Client: The target is the tape measure chaperone: MAKFKIRIGGELPSFKLPVTFTCPDGKDATINMTVKHHSTDEMKEFYESEEKAPKGNVDFIRFMAEGWDLDEEFTDENISWLCSHYPSFVMALPQTYMAALAGHRAKV

The starting nanobody, numbered sequentially, is: QVQLQESGGGLVQPGGSLRLSCAASGDIRSFFIMGWYRQSPGKQRELVATINGRNAKNHVYSVKGRFTISRENAKNAWYLQMNSLKPEDTGVYYCHALTLSAPDSWGQGTQVTVSS

Backbone model:
């Protein structure tokens, strides 16, 4: 496999991120997300908007991710359904994502 | 590392209300996601509610319609309004934040007891 090569000023590739979360029955589930490689400045810009927009879980998930390995398509409707039925995923994704961006992947 | 401090716990009768507060040492406008967890005796700590930096709120099934998470940027704080409390809500409640620059931050916890 080709190794990732850093290119100053180039686009940063998306990467795969397994996200594990606890379901309501107490068992863990994992979704393999395809996530965007945001810089620290892009993260900060996402939260400095002062506009009052009807932004919810879909915008939050799409800021971090562009796909998943679920059989269902990565659509606004399906994202909203997942977040409303699995609130633990809404916390697990950003936790896993931020650890990955900082180079602190969870090994346990 | 951000310091978090809970307040507002206590003893309340079933059907009563409490409002928990979490005060942060940093500017919560830069927080990626904030939340409340609880731990009942003999159980694992479990998520109760989340609020992200764009005000999207999520509540777990057992508290939906009874608890409401909210935030107040000017006070660097977020809250959990707990209505229609049940004995099953008894536990230690922890506030939690994921910041853009630091690992997960936790408060020390505040006891909520729902008992006749």
């Amino acid at each position: 496999m080709a190794k990732f090569k850093i290119r100053i000023g180039g686009e940063l590739p998306s990467f795969k991120l397994p996200v594990t979360f606890t379901c309501p029955d107490g068992k863990d589930a994992t979704i393999n997300m395809t996530v965007k490689h945001h810089s620290t400045d892009e993260m900060k810009e996402f939260y400095e908007s002062e506009e009052k927009a009807p932004k919810g879980n879909v915008d939050f998930i799409r800021f971090m991710a562009e796909g998943w390995d679920l059989d269902e398509e990565f659509t606004d409707e399906n994202i909203s359904w997942l977040c409303s039925h699995y609130p633990s995923f809404v916390m697990a994704l950003p936790q896993t994502y931020m650890a990955a961006l900082a180079g602190h992947r969870a090994k346990v | 590392q951000v310091q978090l401090q809970e307040s507002g716990g206590g003893l309340v009768q079933p059907g009563g209300s409490l409002r928990l507060s979490c005060a942060a040492s940093g500017d919560i406008r830069s927080f990626f996601i904030m939340g409340w967890y609880r731990q009942s005796p003999g159980k694992q700590r479990e998520l109760v509610a989340t609020i992200n930096g764009r005000n999207a709120k999520n509540h777990v099934y057992s508290v939906k319609g009874r608890f409401t998470i909210s935030r107040e940027n000017a006070k660097n704080a977020w809250y959990l309004q707990m209505n229609s409390l049940k004995p099953e809500d008894t536990g230690v409640y922890y506030c939690h934040a994921l910041t853009l620059s630091a690992p997960d931050s936790w408060g020390q916890g505040t006891q909520v007891t729902v008992s006749s």

Consultant: Every structure and binding effect here is computed, not measured.

Client: What happens with leucine in place of the binder's Phe31 and glutamate in place of its Leu98? In CDR1, Phe31 grazes target Tyr47; in CDR3, Leu98 rests on target Pro94, Gln95 and Met98.

Consultant: Predicted affinity is far lower, and no reliable pose emerges. A charge may suit that largely nonpolar patch poorly.

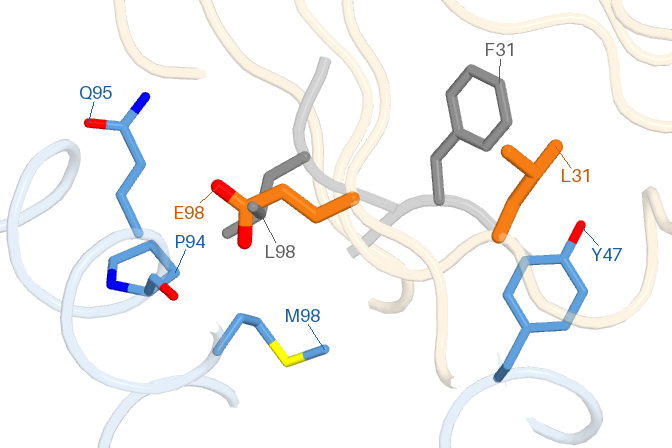
Leucine at 31 and glutamate at 98 near target Tyr47, Pro94, Gln95 and Met98, with old side chains gray, new ones orange and target residues blue. Throughout, dashed lines are the polar contacts of just the one model drawn; the text goes by what most predictions agree on, which may be fewer bonds.

Client: Leucine in place of Gly53 and phenylalanine in place of Arg54, in CDR2? Gly53 brushes target Tyr47; Arg54 hydrogen-bonds to target Phe46's backbone and lies against the like-charged Lys55.

Consultant: The pair underperforms in silico. Its placement is uncertain, leaving no contacts to explain why.

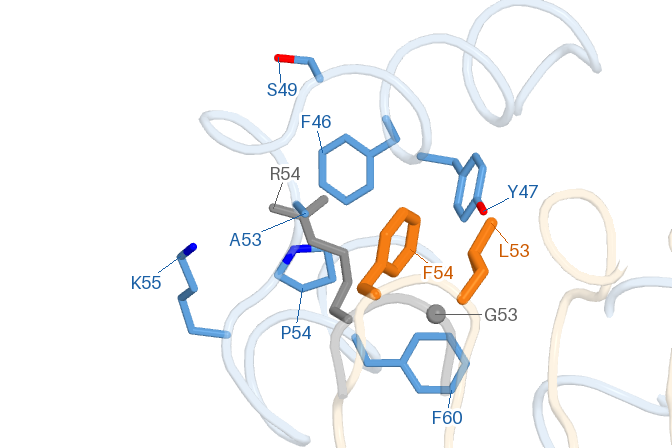
Leucine at 53 and phenylalanine at 54 near target Phe46, Tyr47 and Lys55.

Client: Tryptophan in place of Phe32 and lysine in place of Gly53? Phe32 nestles among target Met43, Tyr47, Phe60, Phe63, Met64, Pro94 and Met98.

Consultant: This scores below the reference, still the starting design. Lysine bonds to Tyr47's backbone, but tryptophan loses Tyr47, Met64 and Pro94, perhaps being too bulky for the pocket.

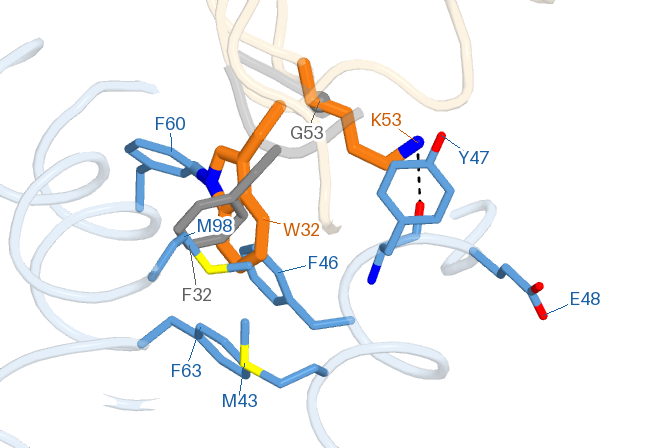
Tryptophan at 32 and lysine at 53 near target Met43, Tyr47 and Phe60.

Client: Leucine in place of Asn52 and phenylalanine in place of Leu100? Asn52 touches target Phe60; Leu100, target Met43 and Tyr47.

Consultant: A predicted loss. Leucine adds target Val90 and phenylalanine adds Met98, but the binder's Phe32 and Ile33 shed contacts, so the central packing may be disturbed.

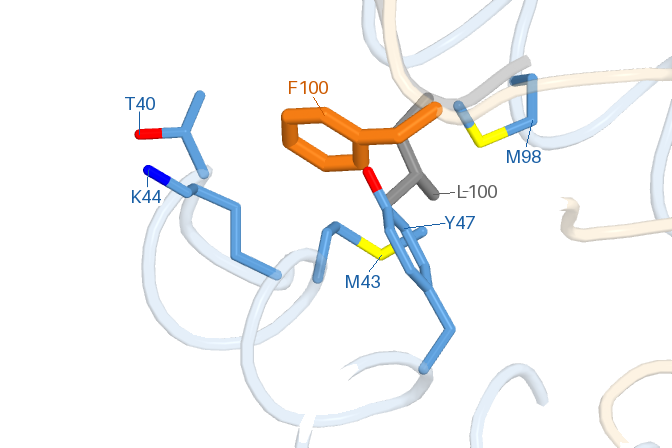
Phenylalanine at 100 near target Met43, Tyr47 and Met98.

Client: Valine in place of both Phe32, in its pocket, and Arg54, beside target Phe46 and Lys55?

Consultant: Predicted affinity is about level, so the reference stays. Val32 keeps only Tyr47, Phe60 and Met98, and Val54 touches Lys55. Relieving charge repulsion might offset the lost packing.

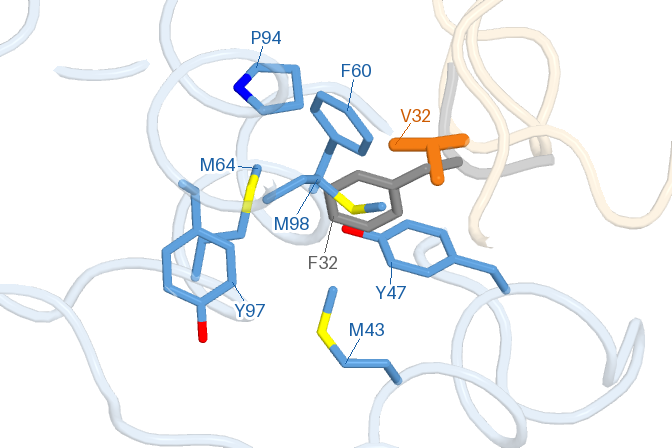
Valine at 32 near target Tyr47, Phe60 and Met98.

Client: Leucine in place of both Phe32 and Ile33? Next to the pocket, Ile33 covers target Phe60, Val90, Met91 and Pro94.

Consultant: It scores far below the reference, without a dependable pose. Both remain hydrophobic, so shape probably matters.

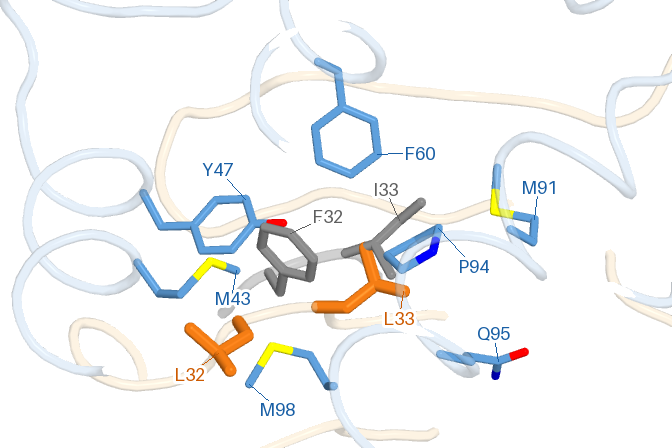
Leucines at 32 and 33 near target Phe60, Met91 and Pro94.

Client: Isoleucine in place of Gly53, which skims target Tyr47, and phenylalanine in place of Leu100, on target Met43 and Tyr47?

Consultant: This outperforms the reference in silico and replaces it. Ile53 meets target Phe46, Tyr47, Glu50 and Phe60, while Phe100 adds Met98. Both plausibly extend the hydrophobic packing, though Phe100 and a leucine at 53 each featured in earlier losses, so partner changes and shape seem important.

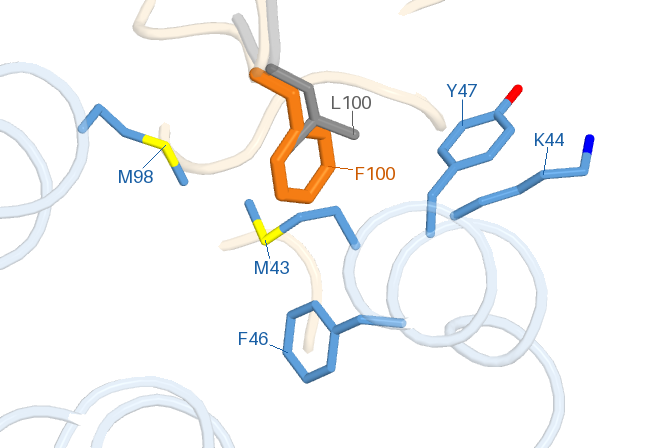
Phenylalanine at 100 beside target Met43, Phe46, Tyr47 and Met98.

Client: Asparagine in place of Phe32 and glutamine in place of Arg54? Phe32 still fills the pocket; Arg54 now bonds to target Ser49 and forms a salt bridge with Asp59.

Consultant: A large predicted loss, with no trustworthy pose. Burying a polar amide among aromatics and methionines is probably costly.

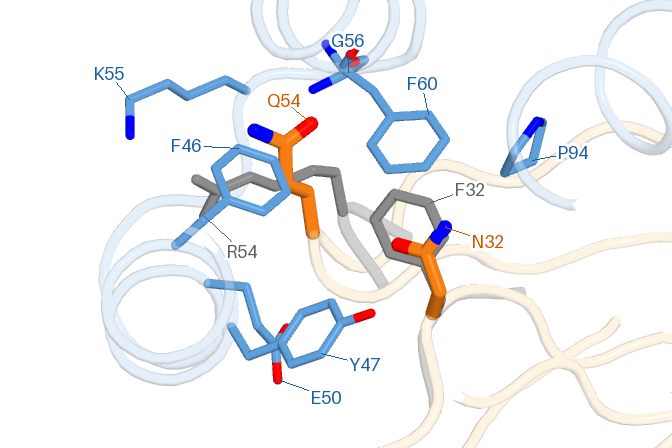
Asparagine at 32 and glutamine at 54 near target Phe46, Phe60 and Pro94.

Client: Glutamate in place of Arg29, which grazes target Tyr47 and Glu50, and glycine in place of the salt-bridged Arg54?

Consultant: Predicted affinity is higher, and this becomes the reference. Glu29 only brushes Tyr47, and Gly54 target Pro54, while Ile53 trades Phe46 and Phe60 for Pro54. The contacts hardly explain the gain; glycine may let CDR2 settle against the target's loop.

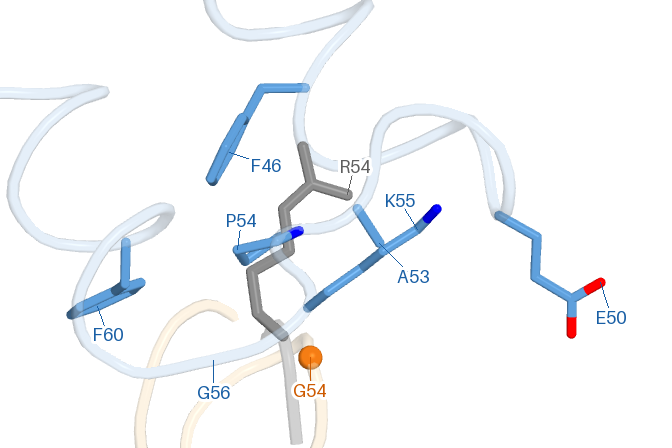
Glycine at 54 near target Pro54, Lys55 and Gly56.

Client: Tyrosine in place of Glu29, at the edge of target Tyr47, and serine in place of Ala56, against target Gly56 and Asn57?

Consultant: It underperforms badly in silico. Tyr29 finds no lasting contact, and Ser56 bonds to Asn57's backbone. The cause is unclear from these contacts.

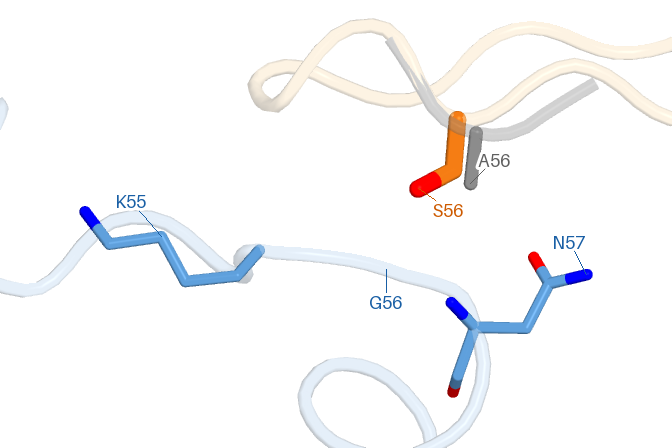
Serine at 56 beside target Lys55, Gly56 and Asn57.

Client: Aspartate in place of Gly54 and glutamate in place of Asp104? They lightly touch target Pro54 and Gln95, respectively.

Consultant: Predicted affinity is much lower. Yet Asp54 bonds to the backbone of target Lys55 and Gly56, and Glu104 to Gln95. Stripping water from carboxylates may cost more than those bonds return.

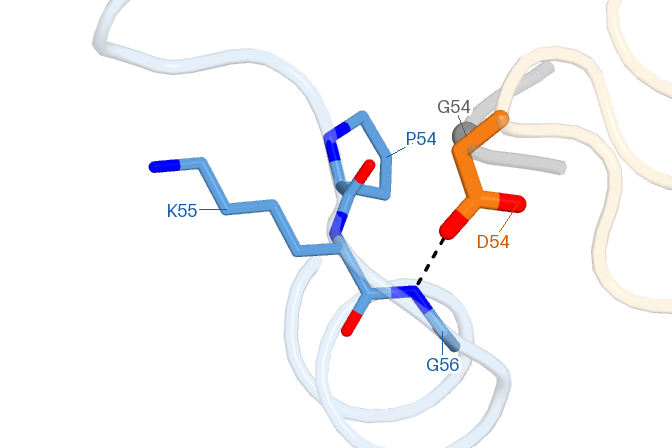
Aspartate at 54 beside target Pro54, Lys55 and Gly56.

Client: Histidine in place of Leu98 and lysine in place of Phe100? Between them they cover target Met43, Tyr47, Pro94, Gln95 and Met98.

Consultant: That scores well below the reference. His98 loses Pro94 and Lys100 keeps only Tyr47, suggesting this surface prefers nonpolar partners.

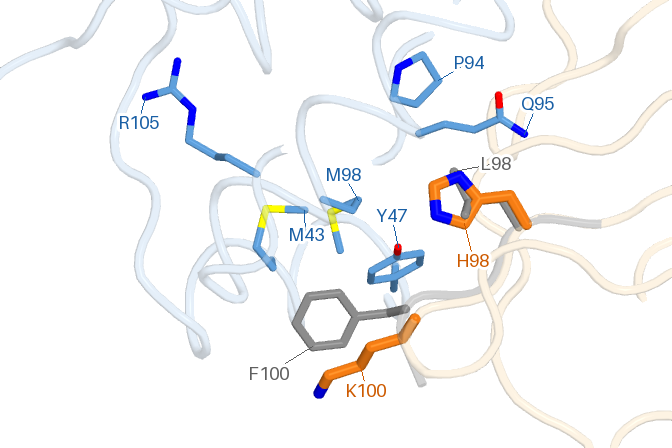
Histidine at 98 and lysine at 100 near target Met43, Tyr47, Pro94 and Met98.

Client: Glycine in place of Ala56 and threonine in place of Asn58? Ala56 sits against target Gly56 and Asn57; Asn58 bonds to Asn57 and touches Pro87.

Consultant: A predicted gain, and both carry forward into the reference. The new glycine makes little contact, while Thr58 lies on target Cys83, Pro87 and Val90. Binder Asn52 now bonds to Asn57, and Ile53 regains Phe46 and Phe60. Threonine's methyl and a more flexible loop may both help.

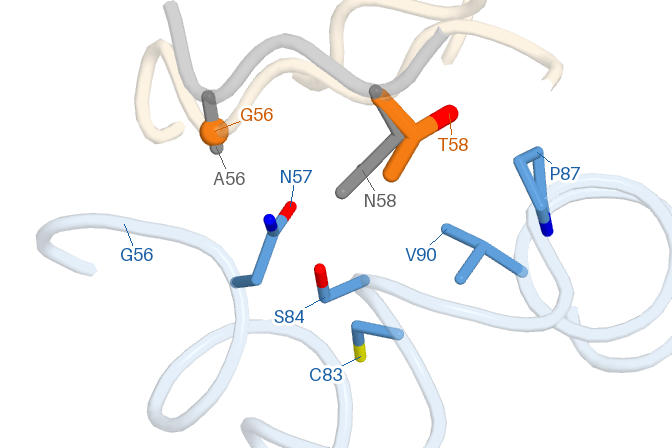
Glycine at 56 and threonine at 58 near target Asn57, Cys83, Pro87 and Val90.

Client: Arginine in place of Asn52 and aspartate in place of Gly54? Asn52 contacts target Asn57 and Phe60; Gly54 shares a backbone hydrogen bond with target Gly56.

Consultant: Predicted affinity is sharply lower, and the pose is unresolved. Larger, charged residues may not fit this close approach.

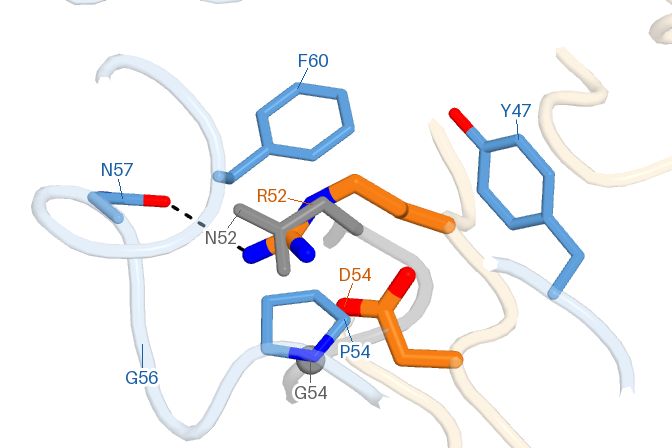
Arginine at 52 and aspartate at 54 near target Gly56, Asn57 and Phe60.

Client: Aspartate in place of Glu29, barely reaching target Tyr47, and arginine in place of Ile33, on target Phe60, Val90, Met91 and Pro94?

Consultant: The predicted loss is large, with no credible pose. Arginine on that hydrophobic patch is the likelier cause.

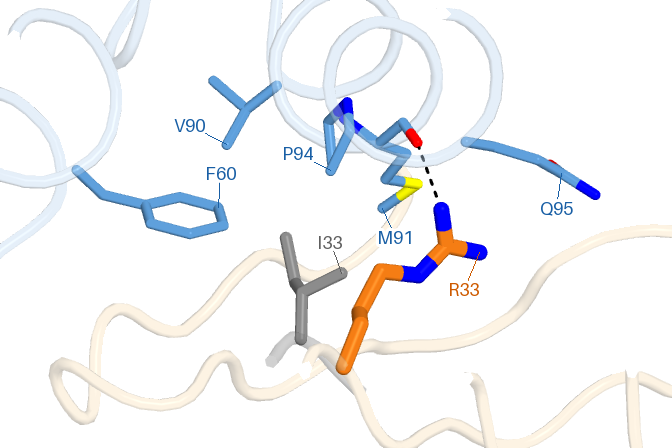
Arginine at 33 near target Phe60, Val90, Met91 and Pro94.

Client: Aspartate in place of Ser101 and serine in place of Ala102? Neither original residue consistently touches the target.

Consultant: It scores on a par with the reference, which stays. Ser102 remains free, and Asp101 forms a salt bridge with target Arg105, perhaps too exposed to matter.

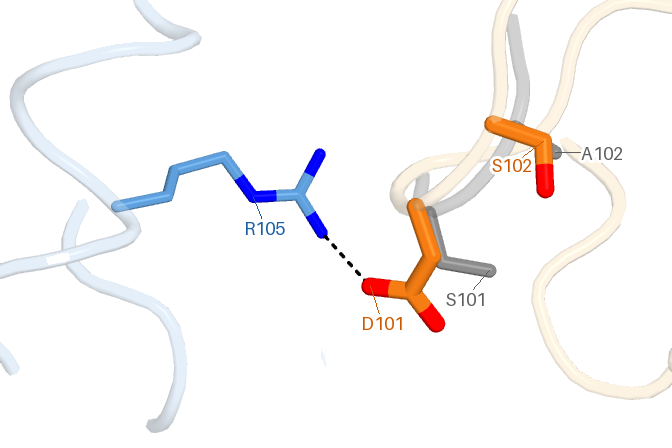
Aspartate at 101 and serine at 102 near target Arg105.

Client: Tyrosine in place of Phe31, which brushes target Tyr47, and methionine in place of Asn52, by target Asn57 and Phe60?

Consultant: This underperforms heavily in silico and yields no convincing pose. Methionine cannot reproduce asparagine's hydrogen bond, which may contribute.

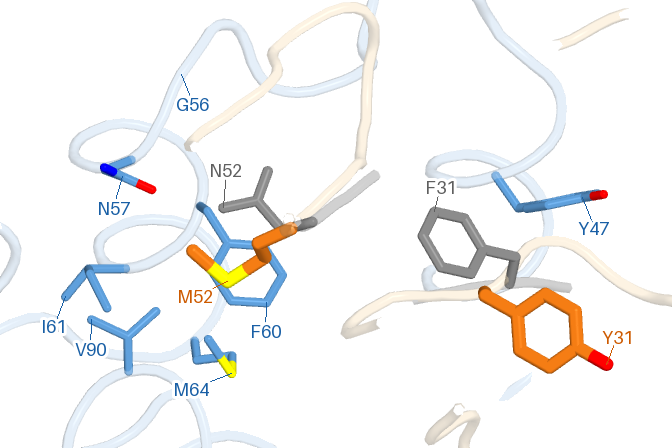
Tyrosine at 31 and methionine at 52, laid onto the reference's pose, near target Tyr47, Asn57 and Phe60.

Client: Which design comes out best?

Consultant: The one from round thirteen, with Glu29, Ile53, Gly54, Gly56, Thr58 and Phe100. Its predicted affinity is far higher than the start's, and its interface is confidently modelled: QVQLQESGGGLVQPGGSLRLSCAASGDIESFFIMGWYRQSPGKQRELVATINIGNGKTHVYSVKGRFTISRENAKNAWYLQMNSLKPEDTGVYYCHALTFSAPDSWGQGTQVTVSS

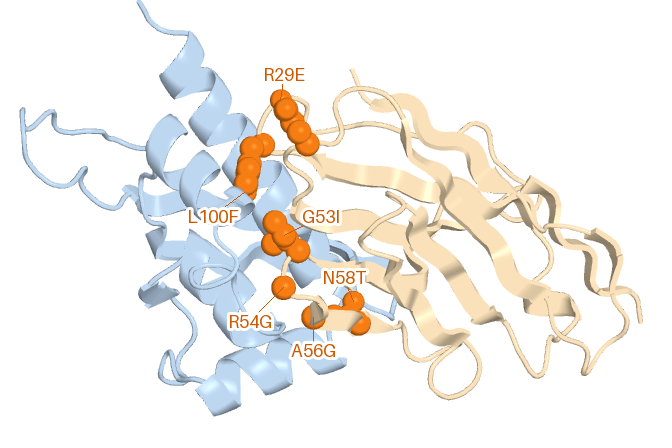
The whole final complex, target pale blue and binder pale orange, with side chains that differ from the start as orange spheres.

Client: What does this target want from a binder?

Consultant: The predictions favor well-shaped hydrophobic side chains against its helices. Binder Phe32 and Ile33 cover the patch around target Phe60 and Pro94, flanked by Ile53 and Phe100 on Phe46 and Tyr47, and by Leu98 on Pro94 and Gln95. Near the target's loop, they favor compact residues: glycines at binder positions 54 and 56, Asn52 bonding to target Asn57, and Thr58 against Pro87 and Val90.

They disfavor polar or charged residues at binder positions 32, 33, 98 and 100, longer or nonpolar replacements for Asn52, and aspartate at 54. Extra hydrogen bonds or salt bridges do not reliably raise predicted affinity. Every round pairs two changes, so each residue's share remains an inference.